Reshaping a nanobody loop against a DUF721 protein

A glutamate juts from a helix of the target, a DUF721 domain-containing protein from Bacteroidota, placing a negative charge beside a patch of valine, isoleucine and leucine. The binder is a nanobody that reaches this site with its CDR3 loop. All structures and outcomes here come from a predictive model, not measurement, and real binding may differ.

Target: MNEFSRTNEKKISQVFHELLRAYGISRQYDEYRLKSEWENVVGKSIAEQTLSLVIEKEVLFVKLKSPSLRQELAYAKTRLMNALNKSVGKELIREIVFN

Starting nanobody: EVQLVESGGGLVQAGDSLRLSCTASGRTLSDYAVAWFRQAPGKEREFVSVIYRSDGSTDYADSVRGRFSISADSAKNTVYLQMNSLKPEDTAVYYCAVSQFQYLSPRSLGSYADHWGQGTQVTVSS

Computed backbone of the complex, before any changes:
Amino acid sequence: MNEFSRTNEKKISQVFHELLRAYGISRQYDEYRLKSEWENVVGKSIAEQTLSLVIEKEVLFVKLKSPSLRQELAYAKTRLMNALNKSVGKELIREIVFN
Amino acid sequence: EVQLVESGGGLVQAGDSLRLSCTASGRTLSDYAVAWFRQAPGKEREFVSVIYRSDGSTDYADSVRGRFSISADSAKNTVYLQMNSLKPEDTAVYYCAVSQFQYLSPRSLGSYADHWGQGTQVTVSS
């Protein structure tokens, strides 16, 4: 009983760590894809005004050079989010925050 | 690379009509918001009209509303500006501009457009 139970706990722990590693790699790849699709969605001019893109917990944080551009993109937030998720083929982000 | 060529400008009399064309090569205009701007001598460039290809919606500067009409022909990869009841005040170089981000307001299109044509002259004599 105890030997069988300890063996099962080690196997479950190993599978859990492999799932976490695979999840982490897949998530990093999806985030890379979304960042690389940014210019394709917003165009060259807006991409050149973009200082940083950071994704944490399904939230995209965007820093822009221009306050007026930040206001424009904030008004289009939902459409921008939907376009970005469509470009990567999944619901990767659920919110955009403009810093 | 997208390249934009405007055509259809010329010298006309007040009250006449003209149709400007903006034809794209390299990419389809259905990927863009497509706008017309104009610049008269000694004045700043001003918004004239826009068509948002994502939903087909259009907008116009107040000075041209009711006289100008913007439309698209996807088969020819071309956007048209039909200008009716032309006035001397409409004299300007007309520019085609495109933005890949199809949700910019008309006020912002002049600052954040991705590509501009070289312009076509429209001269309206009295």

Numbering runs sequentially along each chain. Every residue named from 100 upward belongs to the nanobody's CDR3, and every lower one to the target. Each variant is built on the best design so far, the working design, and compared with it.

The first mutation, Tyr103Phe, removes the hydroxyl from a ring that rests against the target's Arg79. By the model, binding is about as likely as before, and the tyrosine stays. Phenylalanine still meets Arg79 and also reaches Ala76, so the hydroxyl seems to add little.

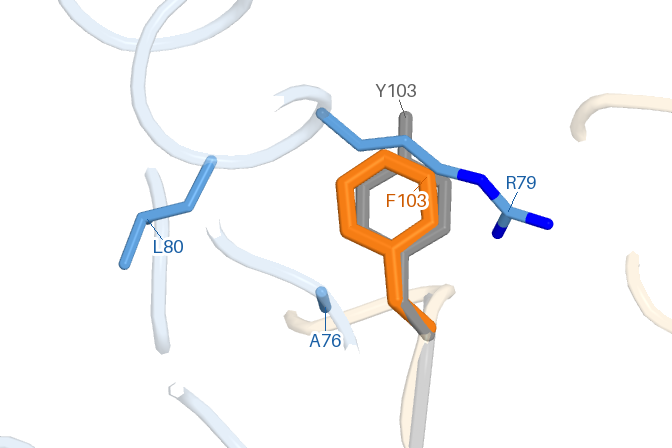
Tyr103Phe near Ala76, Arg79 and Leu80, with the old side chain gray, the new one orange and target residues blue. Only one of the repeated predictions is pictured each time, with dashes for its possible hydrogen bonds; only those that persist from model to model count as bonds in the text.

Asp114Ser shortens a residue that lies against the target's Gly43 and hydrogen bonds to the backbone of Lys44 and Ser45. The variant is far less likely to bind, and the model cannot place it reliably. Those target residues begin a helix, where exposed backbone NH groups welcome a negative charge that serine cannot supply.

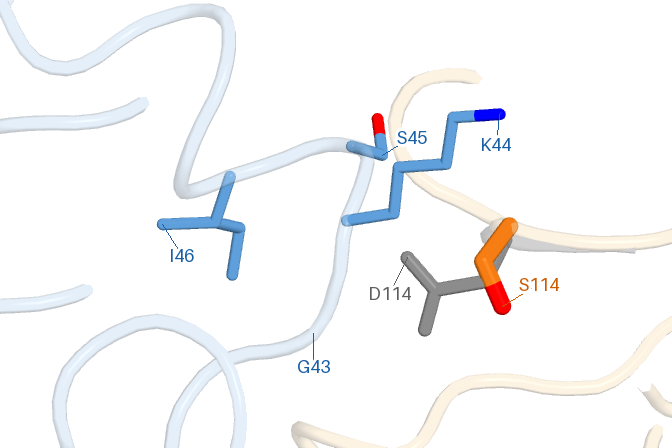
Asp114Ser overlaid on the working design's pose, beside Gly43, Lys44 and Ser45.

Phe101Gly deletes a ring nestled among the target's Val42, Ile46, Leu73, Ala76 and Leu80. The predicted chance of binding hardly moves, and the mutation is not kept. Glycine only grazes Val41 and Arg79, and Tyr112 loses a hydrogen bond to Ser68. But Tyr103 now contacts Val42 and Leu73, while the Gln102 backbone bonds to Arg79. The neighboring ring apparently covers for the missing one.

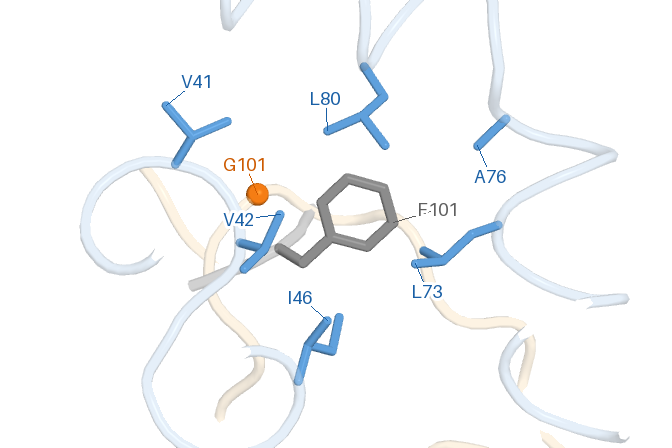
Phe101Gly with Val42, Ile46, Leu73, Ala76 and Leu80.

Tyr103Val trades the ring on Arg79 for a short, branched side chain. The model finds binding much less likely and offers no dependable placement. Valine branches right beside the backbone, which may restrict the shape this loop can take.

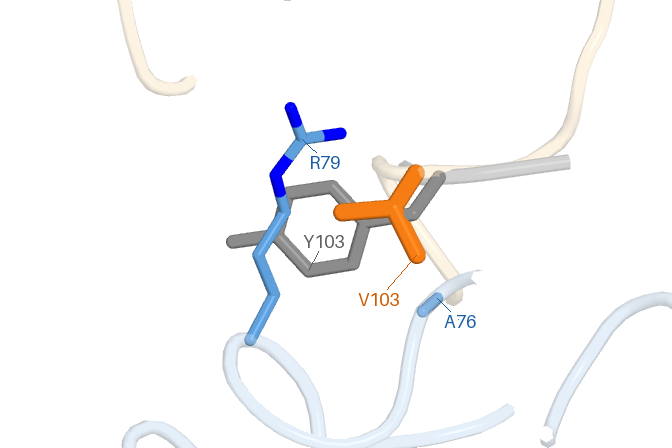
Tyr103Val beside Ala76 and Arg79.

Tyr103Trp puts a larger ring in the same spot by Arg79. This variant is also far less likely to bind in the model, with no trustworthy arrangement to inspect. Since phenylalanine is tolerated, tryptophan may simply be too bulky.

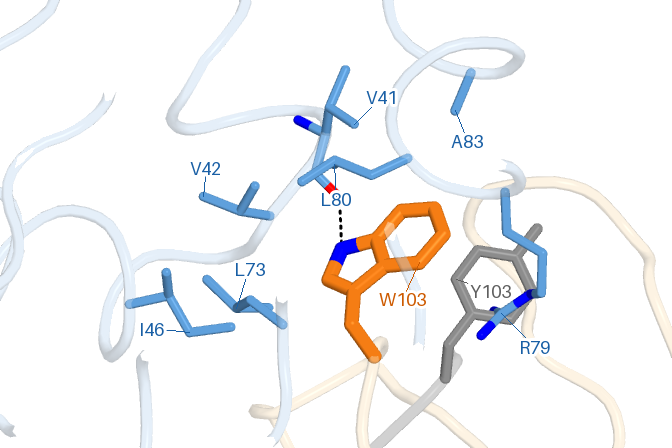
Tyr103Trp with Val42, Leu73, Arg79 and Leu80 among the surrounding residues.

Ser108Asp changes a serine that touches and hydrogen bonds to the site's glutamate, Glu72. Predicted binding becomes much less likely, and the nanobody's position is uncertain. A larger, negatively charged side chain would probably both crowd and repel the glutamate.

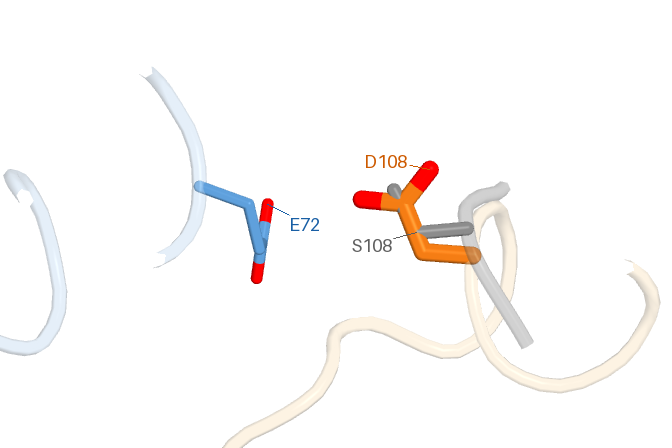
Ser108Asp next to Glu72.

Tyr103Gly removes the side chain resting on Arg79 altogether. By the model, this variant is more likely to bind, and it becomes the working design. Glycine merely brushes Glu72, Ala76 and Arg79, so new contacts here do not explain the gain. Its flexible backbone may let the loop settle more comfortably.

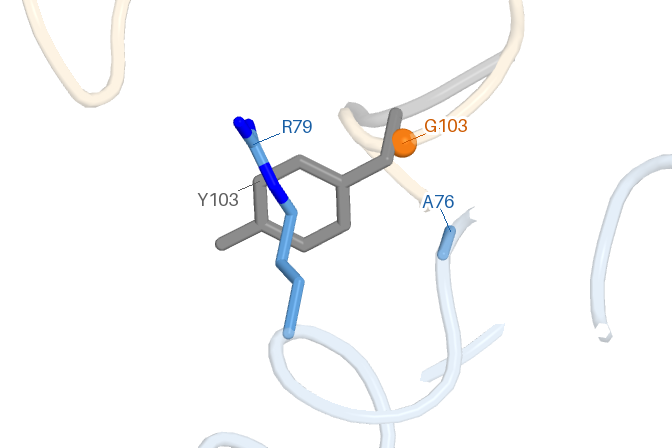
Tyr103Gly near Ala76 and Arg79.

Gln100Leu replaces a glutamine that touches the target's Gly43 and hydrogen bonds to the backbone of Asn40. The modelled likelihood of binding rises, and leucine is carried forward alongside Gly103. It gives up the hydrogen bond and lies against Asn40 and Gly43. Covering this stretch with a nonpolar group may be worth more than a bond that competes with water.

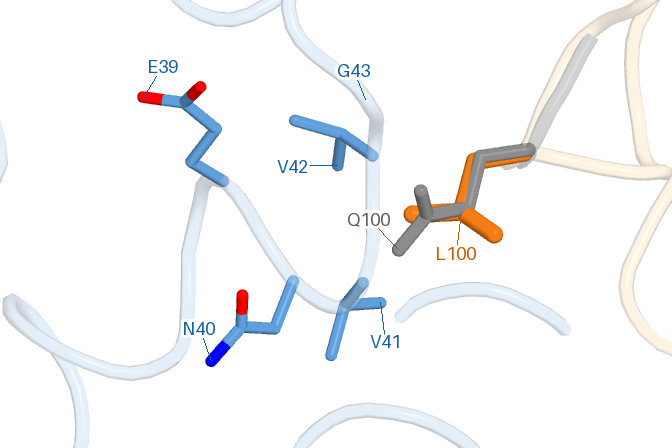
Gln100Leu beside Asn40, Val42 and Gly43.

Leu104Ile rearranges a side chain that, in the current working design, leans on the target's Ile46. The model judges the variant less likely to bind. Isoleucine leaves Ile46 and scarcely reaches Glu72. The Gln102 backbone gains a bond to Arg79, but Phe101 slips off Arg79 and Tyr112 off Gln49, both contacts acquired since the start. Shape seems to matter as well as greasiness.

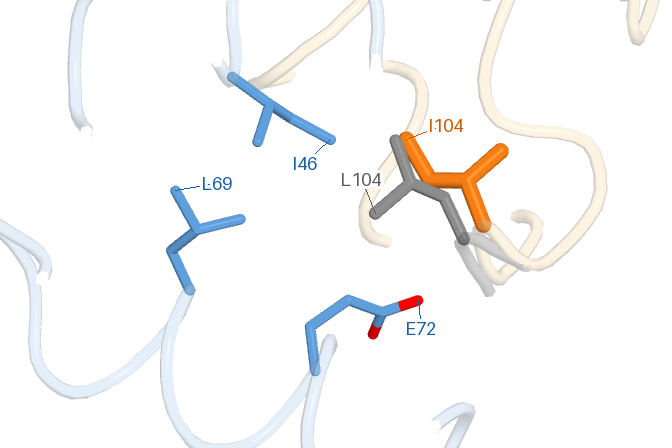
Leu104Ile with Ile46, Leu69 and Glu72.

Ser108Trp swaps the small hydrogen-bonding partner of Glu72 for the largest side chain. Binding is predicted to be far less likely. Tryptophan still bonds to Glu72 and lies against both it and Ser68, but Phe101 loses Arg79 and Tyr112 loses its bond to Ser68. The bulk probably pushes the loop out of position.

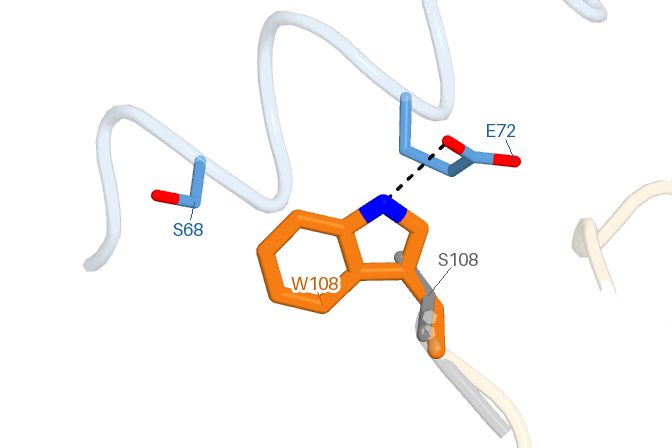
Ser108Trp beside Ser68 and Glu72.

Ser108Leu tries a medium-sized nonpolar residue in place of that same serine on Glu72. Again the variant is much less likely to bind, by the model. Leucine touches Ser68 and Glu72 without hydrogen bonding, and Phe101 and Tyr112 suffer the same losses as with tryptophan. That shared pattern points to a shortage of room.

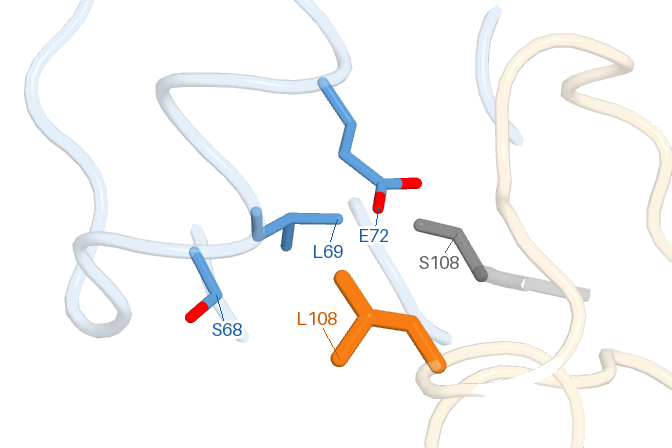
Ser108Leu with Ser68, Leu69 and Glu72.

Tyr112Leu alters a well-connected residue: the tyrosine rests on the target's Gln49 and Leu69, hydrogen bonds to Ser66 and Ser68, and bonds to Ser45 through its backbone. The predicted chance of binding falls steeply. Leucine keeps only Leu69, and Phe101 parts from Arg79, which bonds to the Gln102 backbone instead. This partly polar surface appears to need tyrosine's reach and hydroxyl.

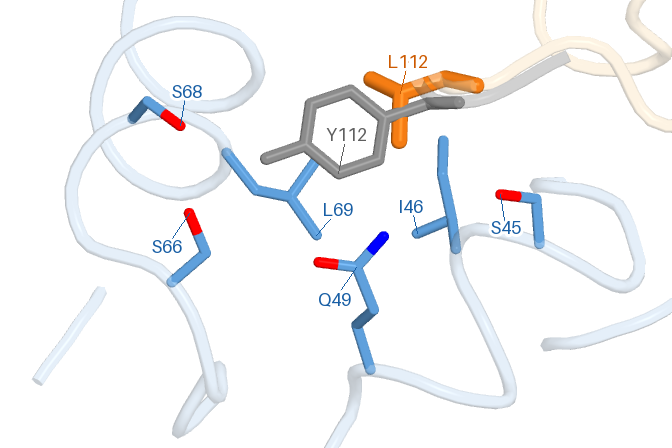
Tyr112Leu among Ser45, Gln49, Ser66, Ser68 and Leu69.

Gly103Ile restores a side chain where glycine only skims Glu72, Ala76 and Arg79. The model rates binding as far less likely. Isoleucine contacts Ala76 and Arg79 while Phe101 loses both, although Leu104 gains Glu72 and Tyr112 bonds to the Leu69 backbone. Isoleucine seems to displace Phe101 and, being branched like valine, may also constrain the loop.

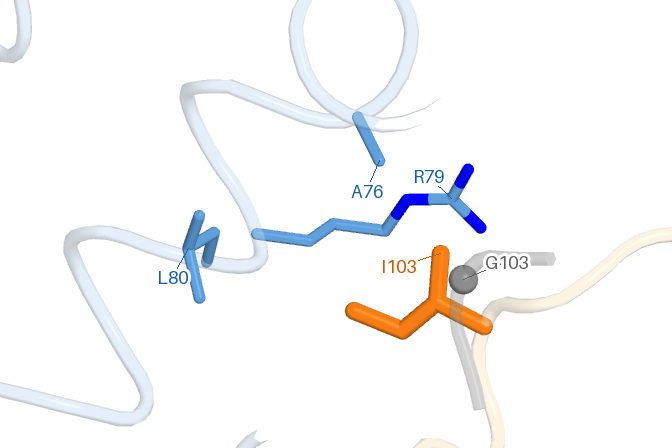
Gly103Ile near Ala76, Arg79 and Leu80.

Phe101Glu puts a charge in place of the ring that contacts Val42, Ile46, Leu73, Ala76, Arg79 and Leu80. This variant is much less likely to bind, according to the model, which finds no convincing placement. Burying a carboxylate in a greasy patch is probably costly. And unlike the earlier glycine variant, this one has no Tyr103 to fill in.

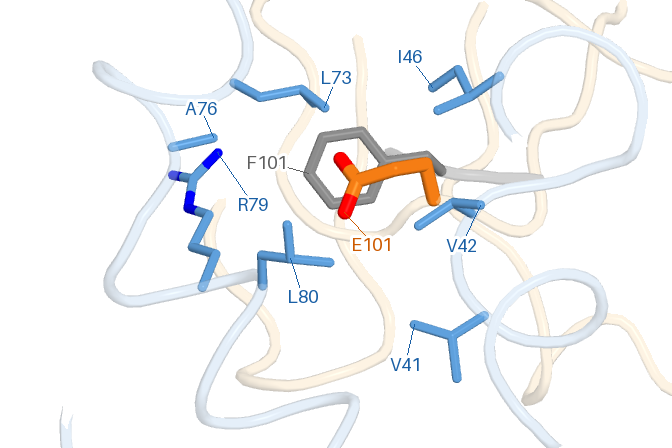
Phe101Glu with Val42, Ile46, Leu73, Arg79 and Leu80.

Ser108Gly strips away the serine side chain that touches and bonds to Glu72. Binding becomes more likely by the model, and the mutation joins Leu100 and Gly103 in the working design. Glycine hydrogen bonds to Glu72 through its backbone, Leu104 now rests on that glutamate, and Tyr112 adds a bond to the Leu69 backbone. The loop can apparently sit closer, which fits the poor showing of every larger residue tried here.

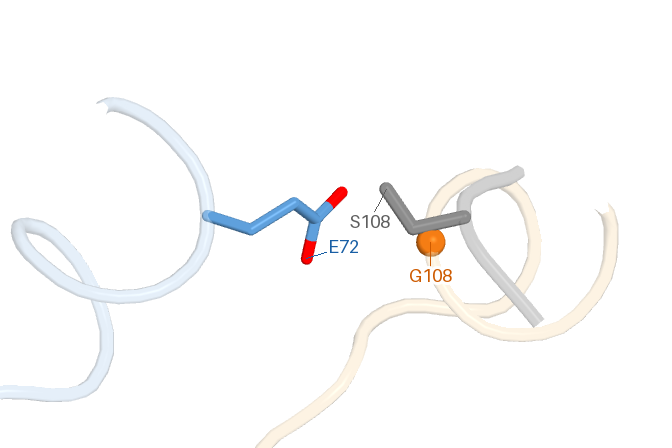
Ser108Gly next to Glu72.

Ser111Tyr enlarges a residue that has only glancing contact with the target's Ser45. The model sees binding as about equally likely, so serine remains. Tyrosine makes the same faint contact, suggesting that this side chain lies largely outside the interface.

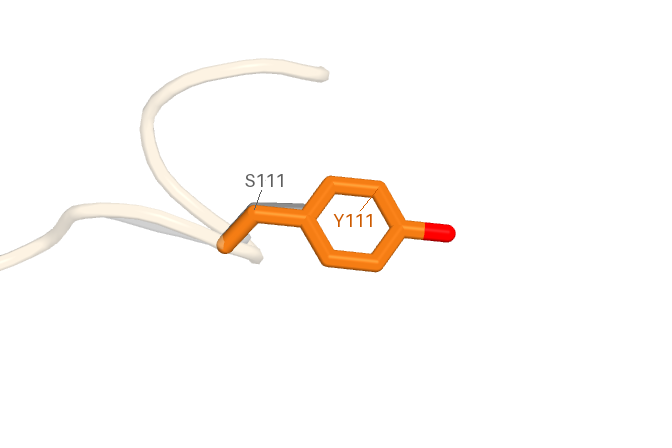
Ser111Tyr, with no target residue close enough to be drawn.

Leu104Asn substitutes a polar side chain of similar size for the leucine now spanning Ile46 and Glu72. The variant is predicted to be far less likely to bind, and no reliable complex emerges. An amide is probably a poor partner for the nonpolar Ile46, which even isoleucine fails to reach.

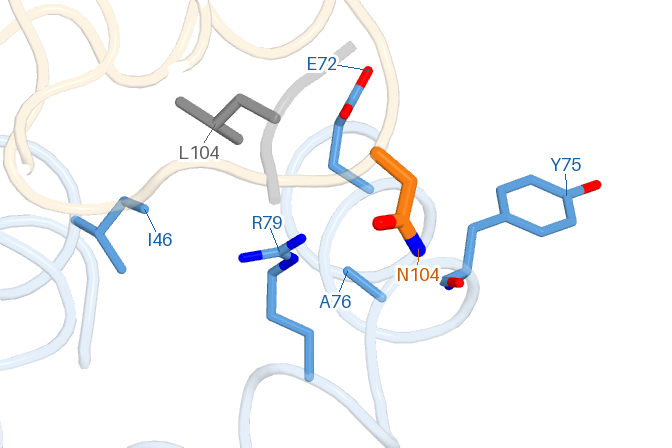
Leu104Asn overlaid on the working design's pose, near Ile46, Glu72 and Ala76.

Asp114Thr revisits the aspartate that touches Gly43 and bonds to the Lys44 and Ser45 backbone. The modelled likelihood of binding drops sharply. Threonine keeps Gly43 but loses those bonds. The Gln102 backbone picks up Arg79, while Phe101 loses Arg79, Leu104 loses Glu72 and Tyr112 loses its bond to Ser45. As with serine, a short hydroxyl side chain seems unable to anchor the loop as a carboxylate does.

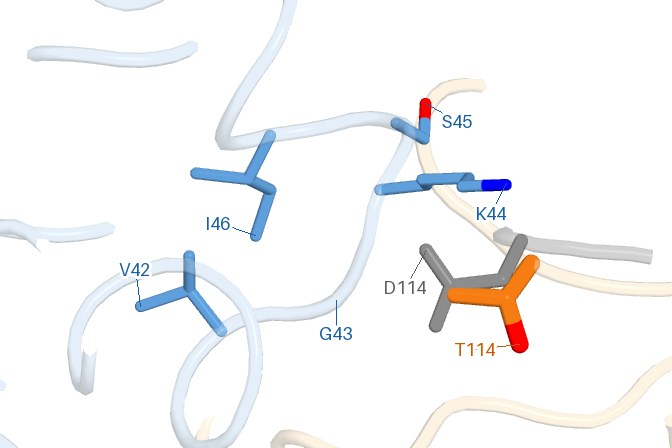
Asp114Thr beside Gly43, Lys44 and Ser45.

The best design overall carries Gln100Leu, Tyr103Gly and Ser108Gly. By the model, it is far more likely to bind than the starting nanobody, and its interface is predicted with confidence.

Final nanobody: EVQLVESGGGLVQAGDSLRLSCTASGRTLSDYAVAWFRQAPGKEREFVSVIYRSDGSTDYADSVRGRFSISADSAKNTVYLQMNSLKPEDTAVYYCAVSLFQGLSPRGLGSYADHWGQGTQVTVSS

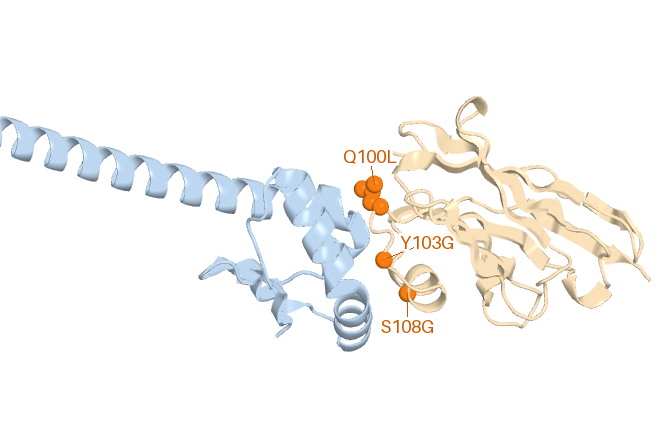
The whole final complex, with the target pale blue, the nanobody pale orange and side chains that differ from the start as orange spheres.

For this target, the predictions favor an aromatic ring over the patch around Val42, Ile46 and Leu73, supplied here by Phe101, with Leu104 bridging Ile46 and Glu72. They favor Asp114 against the backbone of Lys44 and Ser45, and Tyr112 lying on Leu69 while bonding to Ser66 and Ser68. Glu72 is met by hydrogen bonds from Ser105, which was never varied, and from the backbone of Gly108. Leucine is preferred to glutamine at 100, over Gly43, while 111 appears permissive.

The model disfavors a negative charge in the greasy patch or beside Glu72, isoleucine or asparagine at 104, and giving up the polar groups of Tyr112 or Asp114. At 108 it disfavors the side chains tried that are larger than serine, and at 103 valine, isoleucine and tryptophan. At both positions it prefers glycine, probably because that leaves the loop room to seat its main contacts.